Mutating an antibody Fv against a polymer-forming cytoskeletal protein

Our target is a polymer-forming cytoskeletal protein from Sphingomonadaceae: MKLAGTYDCSLQTPLGVKTGSLVVNPSADGESFTGTLSNEMMGTVEIAHGTIDGDMLICSLDVTQPMRMTVTCEVIVDGDMLSGFVKAGMFGEMPLTGRRVS

Our starting Fv, numbered sequentially along each chain, is: VH: QVQLVQSGAEVKKPGASVKVSCKASGYIIAFHSINWMRQAPGQGLEWMGWINPVPNTTKYADKFQGRVTFTLDTSISTAYMELSRLRSDDTAVYYCARFDLDGPDPSDYWGQGTLVTVSS VL: DVVMTQSPLSLPVTLGQPASISCRSSQSHKGEEIYRRRHWYLQKPGQSPQLLIYKISNRFSGVPDRFSGSGSGTDFTLKISRVEAEDVGVYYCMQDIMMQPTFGQGTKLEIK

Folding the sequences together gives this model.
């Protein structure tokens, strides 16, 4: 299963659905990844140390918009589809879905 | 201060259903998943599943699929677990819990437990 | 599914002596994010479980410094440098990946 690519993502939050773009660049050994998470509101946040386990992607991110916090992302990729959760402190566990666009 | 307070002990006959409540205070229940565990006498902890309020979705452990239902009433900050077609091996203490272990300031919150006894 | 296997399941210890409990995940992952999703709980008699160690080695607030955690790969360990009477109870390892907490079988620690 190919994990590399750019995914158009939707995050279901208590304040409505937020959209963004996730770029996944797997390492040569397929056990880690780098990438970016971006949308118009927060700009681009780098993923320096993502983990790959089979079809699962896990990372932690420090974001500054709308406020400074650390978020954890846990997703599974099935074909061109991505689903899972973003965990963000006071905002709890928010469902994430996405589709590979390249 | 986060608190999870569960309903009181229940005695049920085989074939009946039980509904355990878990009232949350000190946080907005509509933002966090509530997990349900049980512990039979002298046994270990067993995860039953969770309810995530956004969207209102559930995950049930395979063993309980088809017999357990989780619901959430955000207007009174209360989660519910209903287990149907009870049998004697469902006798256990049932816990609700919220896990927050991923951040730099972790916490987790457990209800006090609800003993459900299933006997003829 | 992930299985968490604890050893030993019964641990009688003399007061003041060290104790060690190990846990192995059936999930053979090497990534730091997965590896660090492993925790230790204590359930004292008549109480709900309480967090001791989170993310392998971090001591939860209020936990005495005689408790420590370590691990790598699929294996992780809880150590008590000097067992006290208040340490009696059942210890559980736990992993919480993809919002699925998985508990080990438990290790009953008792004073002999």
């Amino acid at each position: 299963m190919k994990l590399a690519g750019t995914y158009d993502c939707s995050l279901q939050t208590p304040l409505g659905v937020k959209t963004g773009s996730l770029v996944v660049n797997p390492s040569a050994d397929g056990e880690s990844f780098t990438g970016t998470l971006s949308n118009e509101m927060m700009g681009t946040v780098e993923i320096a140390h993502g983990t790959i386990d089979g079809d699962m992607l896990i990372c932690s991110l420090d974001v500054t918009q709308p406020m400074r916090m650390t978020v954890t992302c846990e997703v599974i990729v099935d074909g061109d589809m991505l689903s899972g959760f973003v965990k963000a402190g006071m905002f709890g566990e928010m469902p994430l879905t996405g589709r590979r666009v390249s | 201060q986060v608190q999870l307070v569960q309903s009181g002990a229940e005695v049920k006959k085989p074939g009946a259903s039980v509904k355990v409540s878990c009232k949350a205070s000190g946080y907005i229940i509509a933002f966090h998943s509530i997990n349900w565990m049980r512990q039979a006498p002298g046994q270990g902890l067993e995860w039953m599943g969770w309810i995530n309020p956004v969207p209102n979705t559930t995950k049930y452990a395979d063993k309980f699929q088809g017999r357990v239902t989780f619901t959430l009433d955000t207007s009174i900050s209360t989660a519910y677990m209903e287990l149907s077609r009870l049998r004697s091996d469902d006798t256990a203490v049932y816990y609700c819990a919220r896990f927050d272990l991923d951040g730099p300031d972790p916490s987790d919150y457990w209800g006090q437990g609800t003993l459900v006894t299933v006997s003829s | 599914d992930v299985v968490m296997t604890q050893s030993p399941l019964s641990l009688p210890v003399t007061l003041g002596q060290p104790a060690s409990i190990s846990c192995r995940s059936s999930q053979s992952h090497k990534g730091e994010e997965i590896y660090r999703r492993r925790h230790w709980y204590l359930q004292k008699p008549g109480q709900s479980p309480q967090l001791l160690i989170y993310k392998i080695s971090n001591r939860f607030s209020g936990v005495p410094d005689r408790f420590s955690g370590s691990g790598s790969g699929t294996d992780f360990t809880l150590k008590i440098s000097r067992v006290e009477a208040e340490d009696v109870g059942v210890y559980y390892c736990m992993q919480d990946i993809m919002m699925q907490p998985t508990f080990g079988q438990g290790t009953k620690l008792e004073i002999k």

All the structures and binding outcomes that follow come from computation, and none has been measured.

We begin with VH V54E and VH F99I together. VH V54 rests against target Q12 and T13, while VH F99 only grazes target E93. The mutant ranks far lower than the parent sequence, and the model cannot place it reliably. A charge may be unwelcome where valine packed, but we cannot separate that from the loss of the phenylalanine.

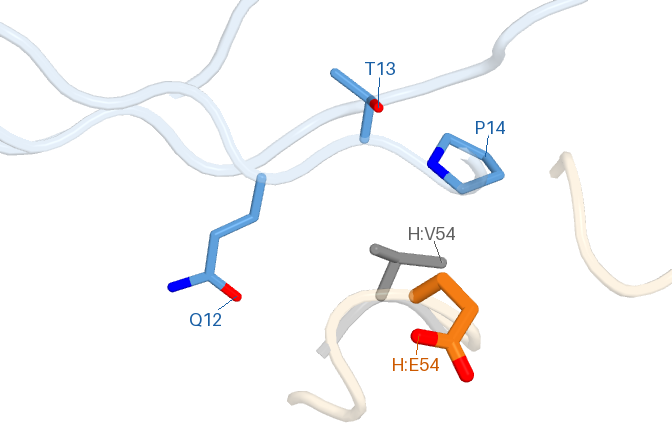
VH V54E is overlaid on the parent pose near target Q12, T13 and P14, with the old side chain gray, the new one orange and the target blue. These views use one predicted model apiece and draw its polar contacts as dashes; only those that persist from model to model count as bonds in the text.

Next we pair VH S33D with VH V54L. VH S33 makes a backbone hydrogen bond to target E93, and the valine again lies on target Q12 and T13. This is computed to be strongly unfavorable, with no dependable pose. Aspartate could be repelled by target E93, although the larger leucine may also crowd its neighbors.

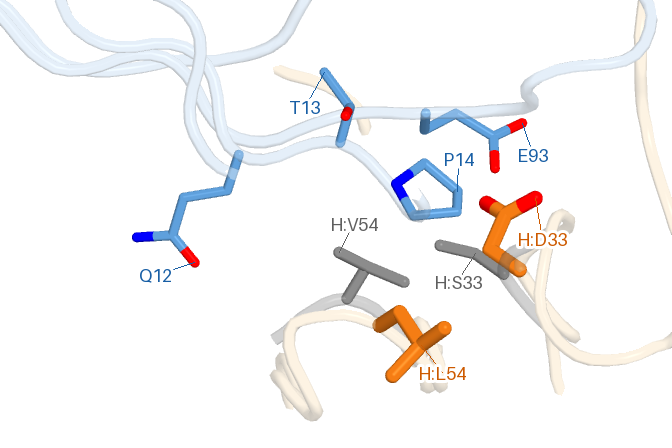
VH V54L and VH S33D are overlaid on the parent pose beside target Q12, T13, P14 and E93.

Now take a single mutation, VH N52Y. This CDR-H2 asparagine hydrogen-bonds to the backbone of target E93. The mutant ranks much lower, and its position on the target is uncertain. Probably a bulky ring cannot reproduce a bond made by a short amide.

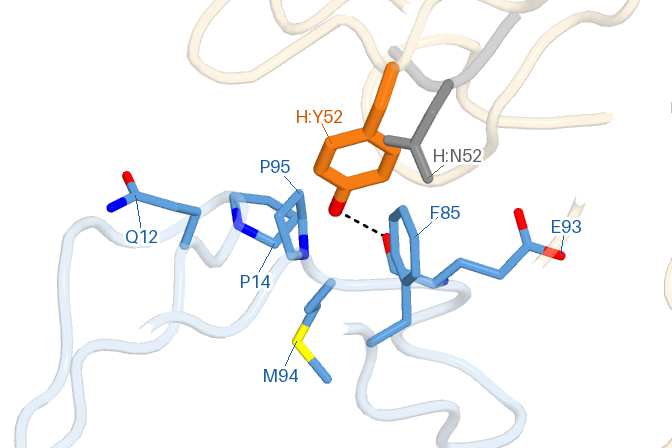
VH N52Y is shown among target Q12, F85, E93, M94 and P95.

On the other chain, we combine VL I34G and VL M98R. VL I34 touches target T51, D53 and I58. VL M98 lies across target M56, E74, V75 and I76, with a backbone hydrogen bond to E74. The pair ranks far lower, and no convincing complex emerges. Glycine removes a side chain and arginine brings charge to a largely nonpolar patch, so either could be responsible.

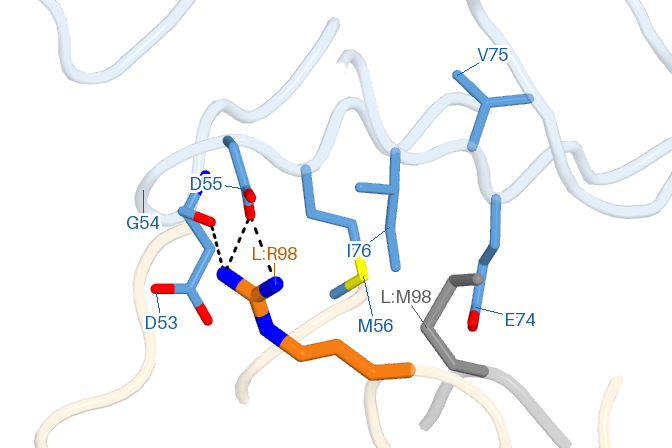
VL M98R appears with target M56, E74, V75 and I76.

What about VH P55W with VH D102T? The proline sits against target Q12 and P95. The aspartate forms a salt bridge with target K87, but also lies near the like-charged target E74. The computed effect is very unfavorable, leaving no trustworthy pose. Tryptophan may be too large for the proline's place, though the threonine's share is unknown.

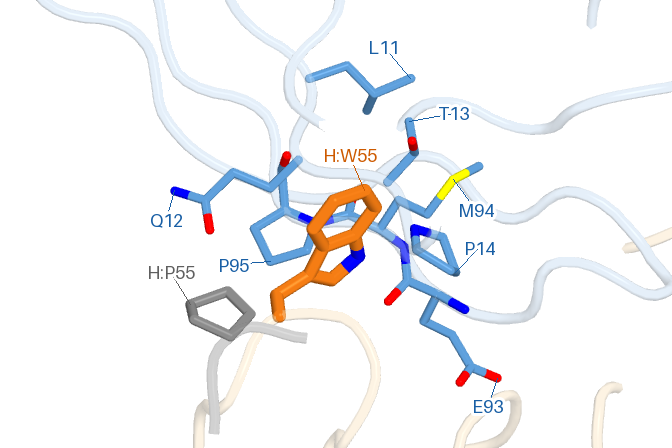
VH P55W is overlaid on the parent pose near target Q12, P14 and P95.

Our next mutant carries VH H32F and VL I34L. The histidine contacts target G92, and the isoleucine contacts target T51, D53 and I58. It ranks lower than the parent sequence. Both mutations roughly preserve size, so polarity or shape may matter, but we have no reliable contacts to check.

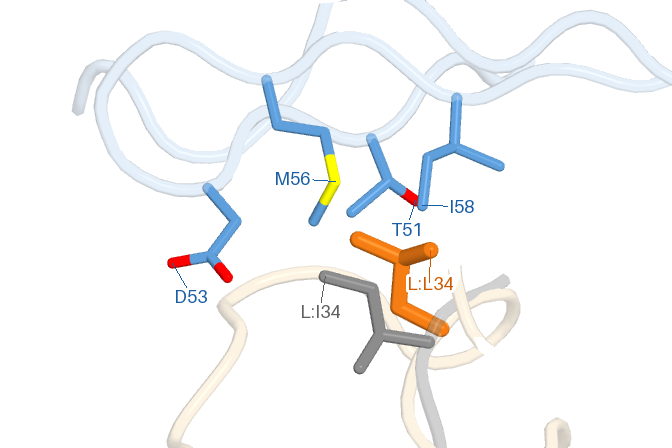
VL I34L is overlaid on the parent pose beside target T51, D53, M56 and I58.

Then two histidines change, in VH H32Y and VL H29S. The first lies on target G92, while the second touches and hydrogen-bonds to target D53. This combination is computed to be unfavorable, and its pose is unresolved. Serine may fall short of target D53, or tyrosine may fit poorly against target G92.

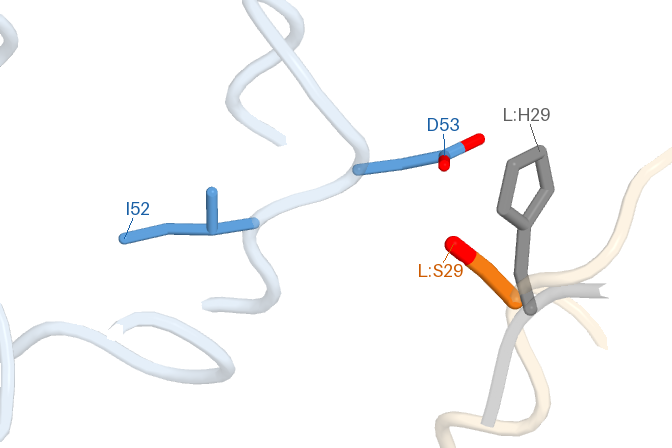
VL H29S is shown next to target I52 and D53.

Still working from the starting sequence, we try VL R37F with VL I56L. The arginine leans on target E74 and forms a salt bridge with it, whereas the isoleucine has no lasting target contact. The mutant ranks far higher and becomes the parent sequence, so both mutations carry forward.

VL F37 now packs against target I58 and E74, and VL L56 stays out of contact. Elsewhere, VL R36 gains a hydrogen bond to target S60, VL M98 reaches target F85, and VH D102 settles against target K87. VL Q27 loses its hydrogen bond to target D53, and VL I97 leaves target I58. An aromatic ring plausibly suits this partly nonpolar surface better than a charge does, but neither mutation is tested alone.

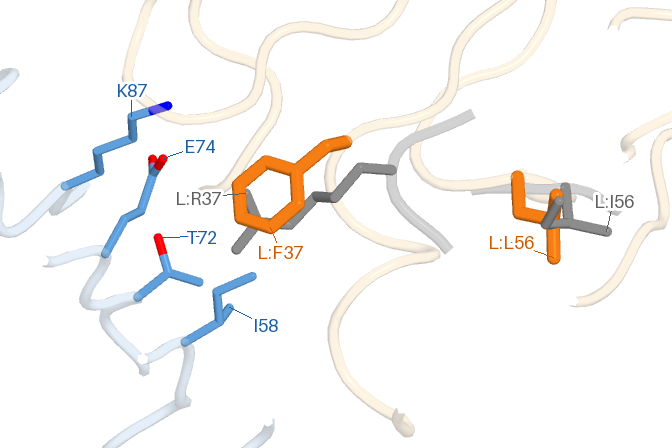
VL R37F and VL I56L are shown with target I58, T72, E74 and K87.

On this background we make VH D102V, in CDR-H3. The aspartate touches target T72 and K87 and keeps its salt bridge to the lysine. The mutation is computed to be favorable, and it joins the parent sequence.

The valine only brushes target T72, E74 and K87. VH V54 gains contact with target Q12 and VH P104 with target T70, while VH H32 loses a hydrogen bond to the backbone of target G89 and VH D100 approaches the like-charged target E93. These mixed changes offer no clear explanation. Perhaps removing an acid near target E74 outweighs losing the salt bridge.

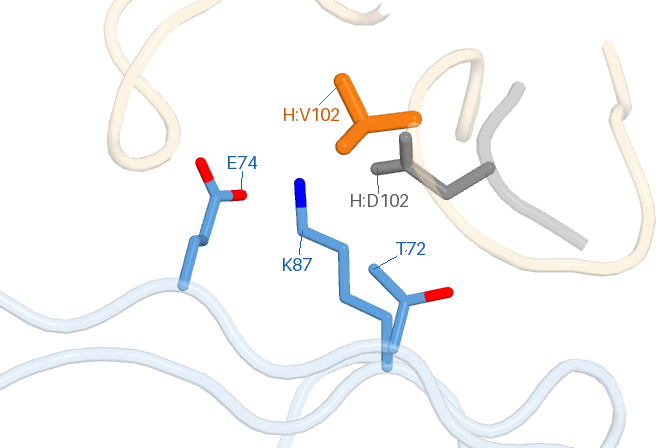
VH D102V appears near target T72, E74 and K87, with the earlier binder overlaid on the mutant's pose.

We turn to CDR-H1 with VH F31D, where the phenylalanine nestles against target P14 and F91. This mutant ranks far lower and cannot be positioned with confidence. The likely reason is that a small, charged side chain is a poor partner for two nonpolar rings.

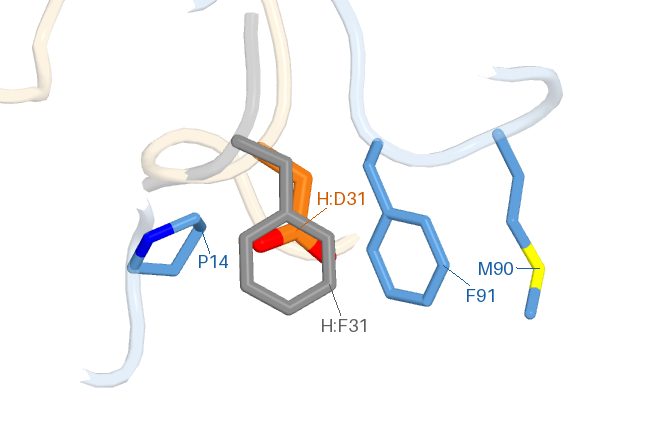
VH F31D is shown with target P14, M90 and F91.

VL N58E changes a CDR-L2 residue that has no persistent contact with the target. The ranking is essentially unchanged, and we keep the asparagine. Glutamate makes no steady contact either, which probably explains the indifference.

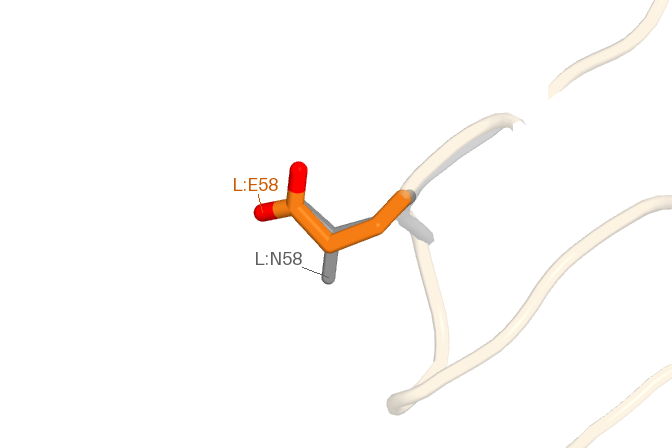
VL N58E is shown with no target residue near enough to draw.

Now consider VH H32F together with VL M99R. In the current parent sequence, the histidine touches target M90 and G92 and hydrogen-bonds to the M90 backbone. The methionine lies against target F85, K87 and E93. The pair is computed to be strongly unfavorable, with no reliable placement. Phenylalanine cannot make the histidine's side-chain hydrogen bonds, and arginine brings a positive charge toward target K87, so both could contribute.

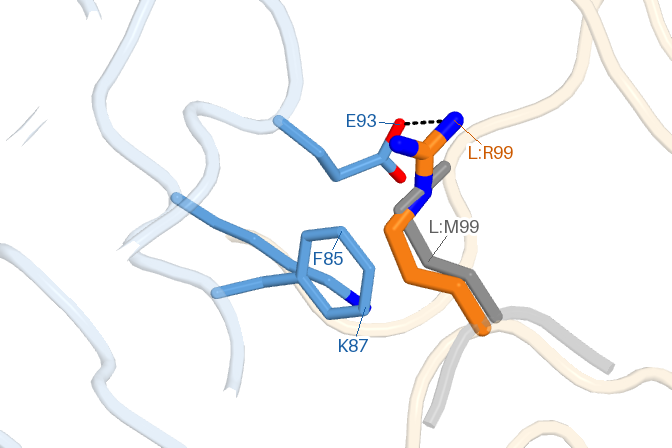
VL M99R appears beside target F85, K87 and E93.

Another mutant combines VH F31D and VH N52Y, replacing the ring on target P14 and F91 and the amide bonded to the target E93 backbone. It ranks much lower, again without a credible pose. That agrees with each single mutation, and neither appears to compensate for the other.

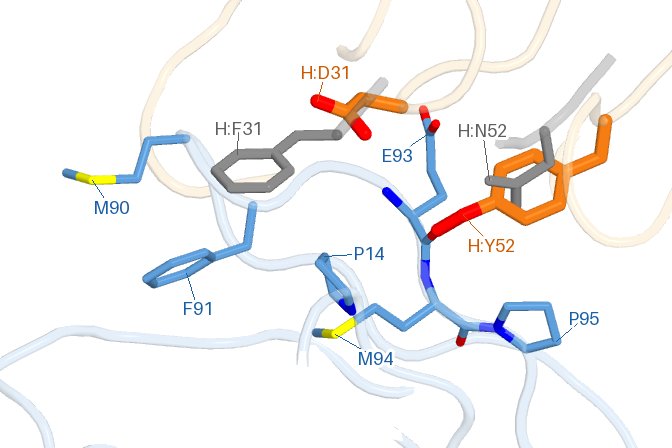
VH N52Y and VH F31D are shown among target P14, F91, E93 and P95.

Here is VL I34L on its own. In the current parent sequence, this isoleucine no longer has a steady target contact. The mutant ranks about level and is not carried forward. Leucine picks up target D53, while VL H29 loses both its packing and its hydrogen bond there, so the changes may cancel. This casts suspicion on VH H32F in their earlier pairing, although the background was different.

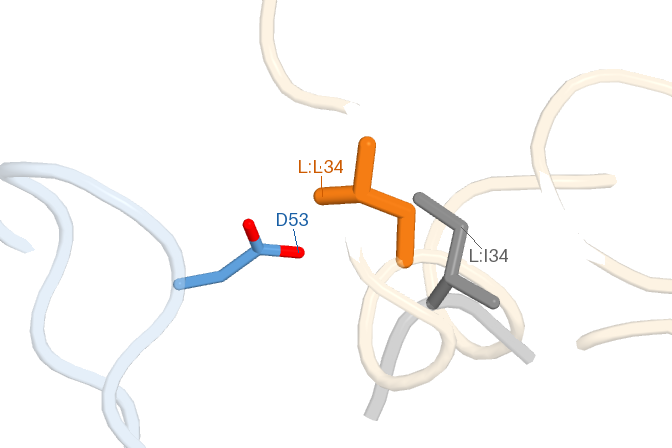
VL I34L is shown beside target D53.

We also take VL M99R alone, replacing the methionine that meets target F85, K87 and E93. It is computed to be highly unfavorable. The arginine still touches target F85 and E93, and even forms a salt bridge with E93. However, VH S33 and VH N52 lose their backbone-mediated hydrogen bonds to that glutamate, and VH H32 stops packing against target M90. The new charge pair seems to come at the expense of more valuable VH contacts.

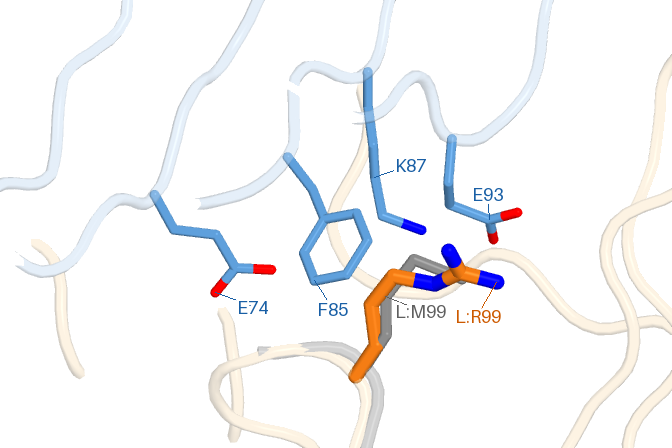
VL M99R is shown with target E74, F85, K87 and E93.

Suppose we join VH N52Y to VL M99R, changing both the asparagine bonded to the target E93 backbone and the methionine on target F85, K87 and E93. The mutant ranks far lower, and the pose shifts. Tyrosine lies against target Q12, T13, M94 and P95, arginine touches target F85 and pairs with E93, and VH V102 also reaches target E93. Yet VH S33 loses its hydrogen bonds to that residue, and VH H32 its packing on target M90. Extra packing apparently cannot replace the original hydrogen bonds.

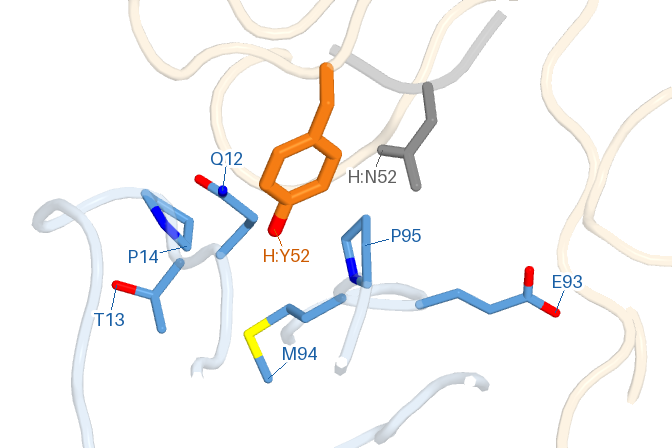
VH N52Y appears among target Q12, T13, E93, M94 and P95.

The best design overall therefore carries VH D102V, VL R37F and VL I56L. It ranks far higher than the start, and its interface is predicted with moderate confidence.

Its sequence is: VH: QVQLVQSGAEVKKPGASVKVSCKASGYIIAFHSINWMRQAPGQGLEWMGWINPVPNTTKYADKFQGRVTFTLDTSISTAYMELSRLRSDDTAVYYCARFDLVGPDPSDYWGQGTLVTVSS VL: DVVMTQSPLSLPVTLGQPASISCRSSQSHKGEEIYRFRHWYLQKPGQSPQLLIYKLSNRFSGVPDRFSGSGSGTDFTLKISRVEAEDVGVYYCMQDIMMQPTFGQGTKLEIK

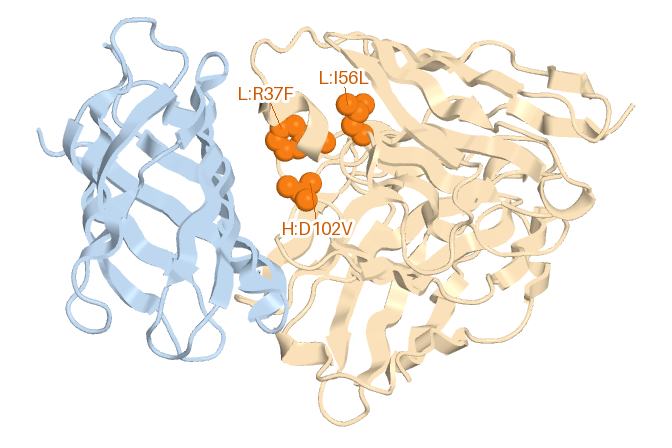
The final complex has the target in pale blue and the binder in pale orange, with VH D102V, VL R37F and VL I56L as orange spheres.

So what does this target want from a binder? On VH, the predictions favor an aromatic ring at position 31 against target P14 and F91, and small polar residues at 33 and 52 that hydrogen-bond to target E93. They also lean toward histidine at VH 32, by target M90 and G92, and compact nonpolar residues at VH 54 and 55, by target Q12. Of these VH positions, only 31 and 52 are tested alone.

On VL, the predictions favor hydrophobic side chains, with VL F37 over target M56 and I58, VL M98 reaching target M56, I76 and F85, and VL M99 on target F85. The evidence at VL 37 and 98 comes from paired mutations. Alongside them, VL H29 and VL R36 hydrogen-bond to target D53 and S60, respectively.

The models argue against an acid at VH 31, a bulky ring at VH 52 and arginine at VL 99, and they prefer valine to aspartate at VH 102. On this surface, they favor preserving nonpolar packing and the hydrogen bonds around target E93 over pursuing salt bridges.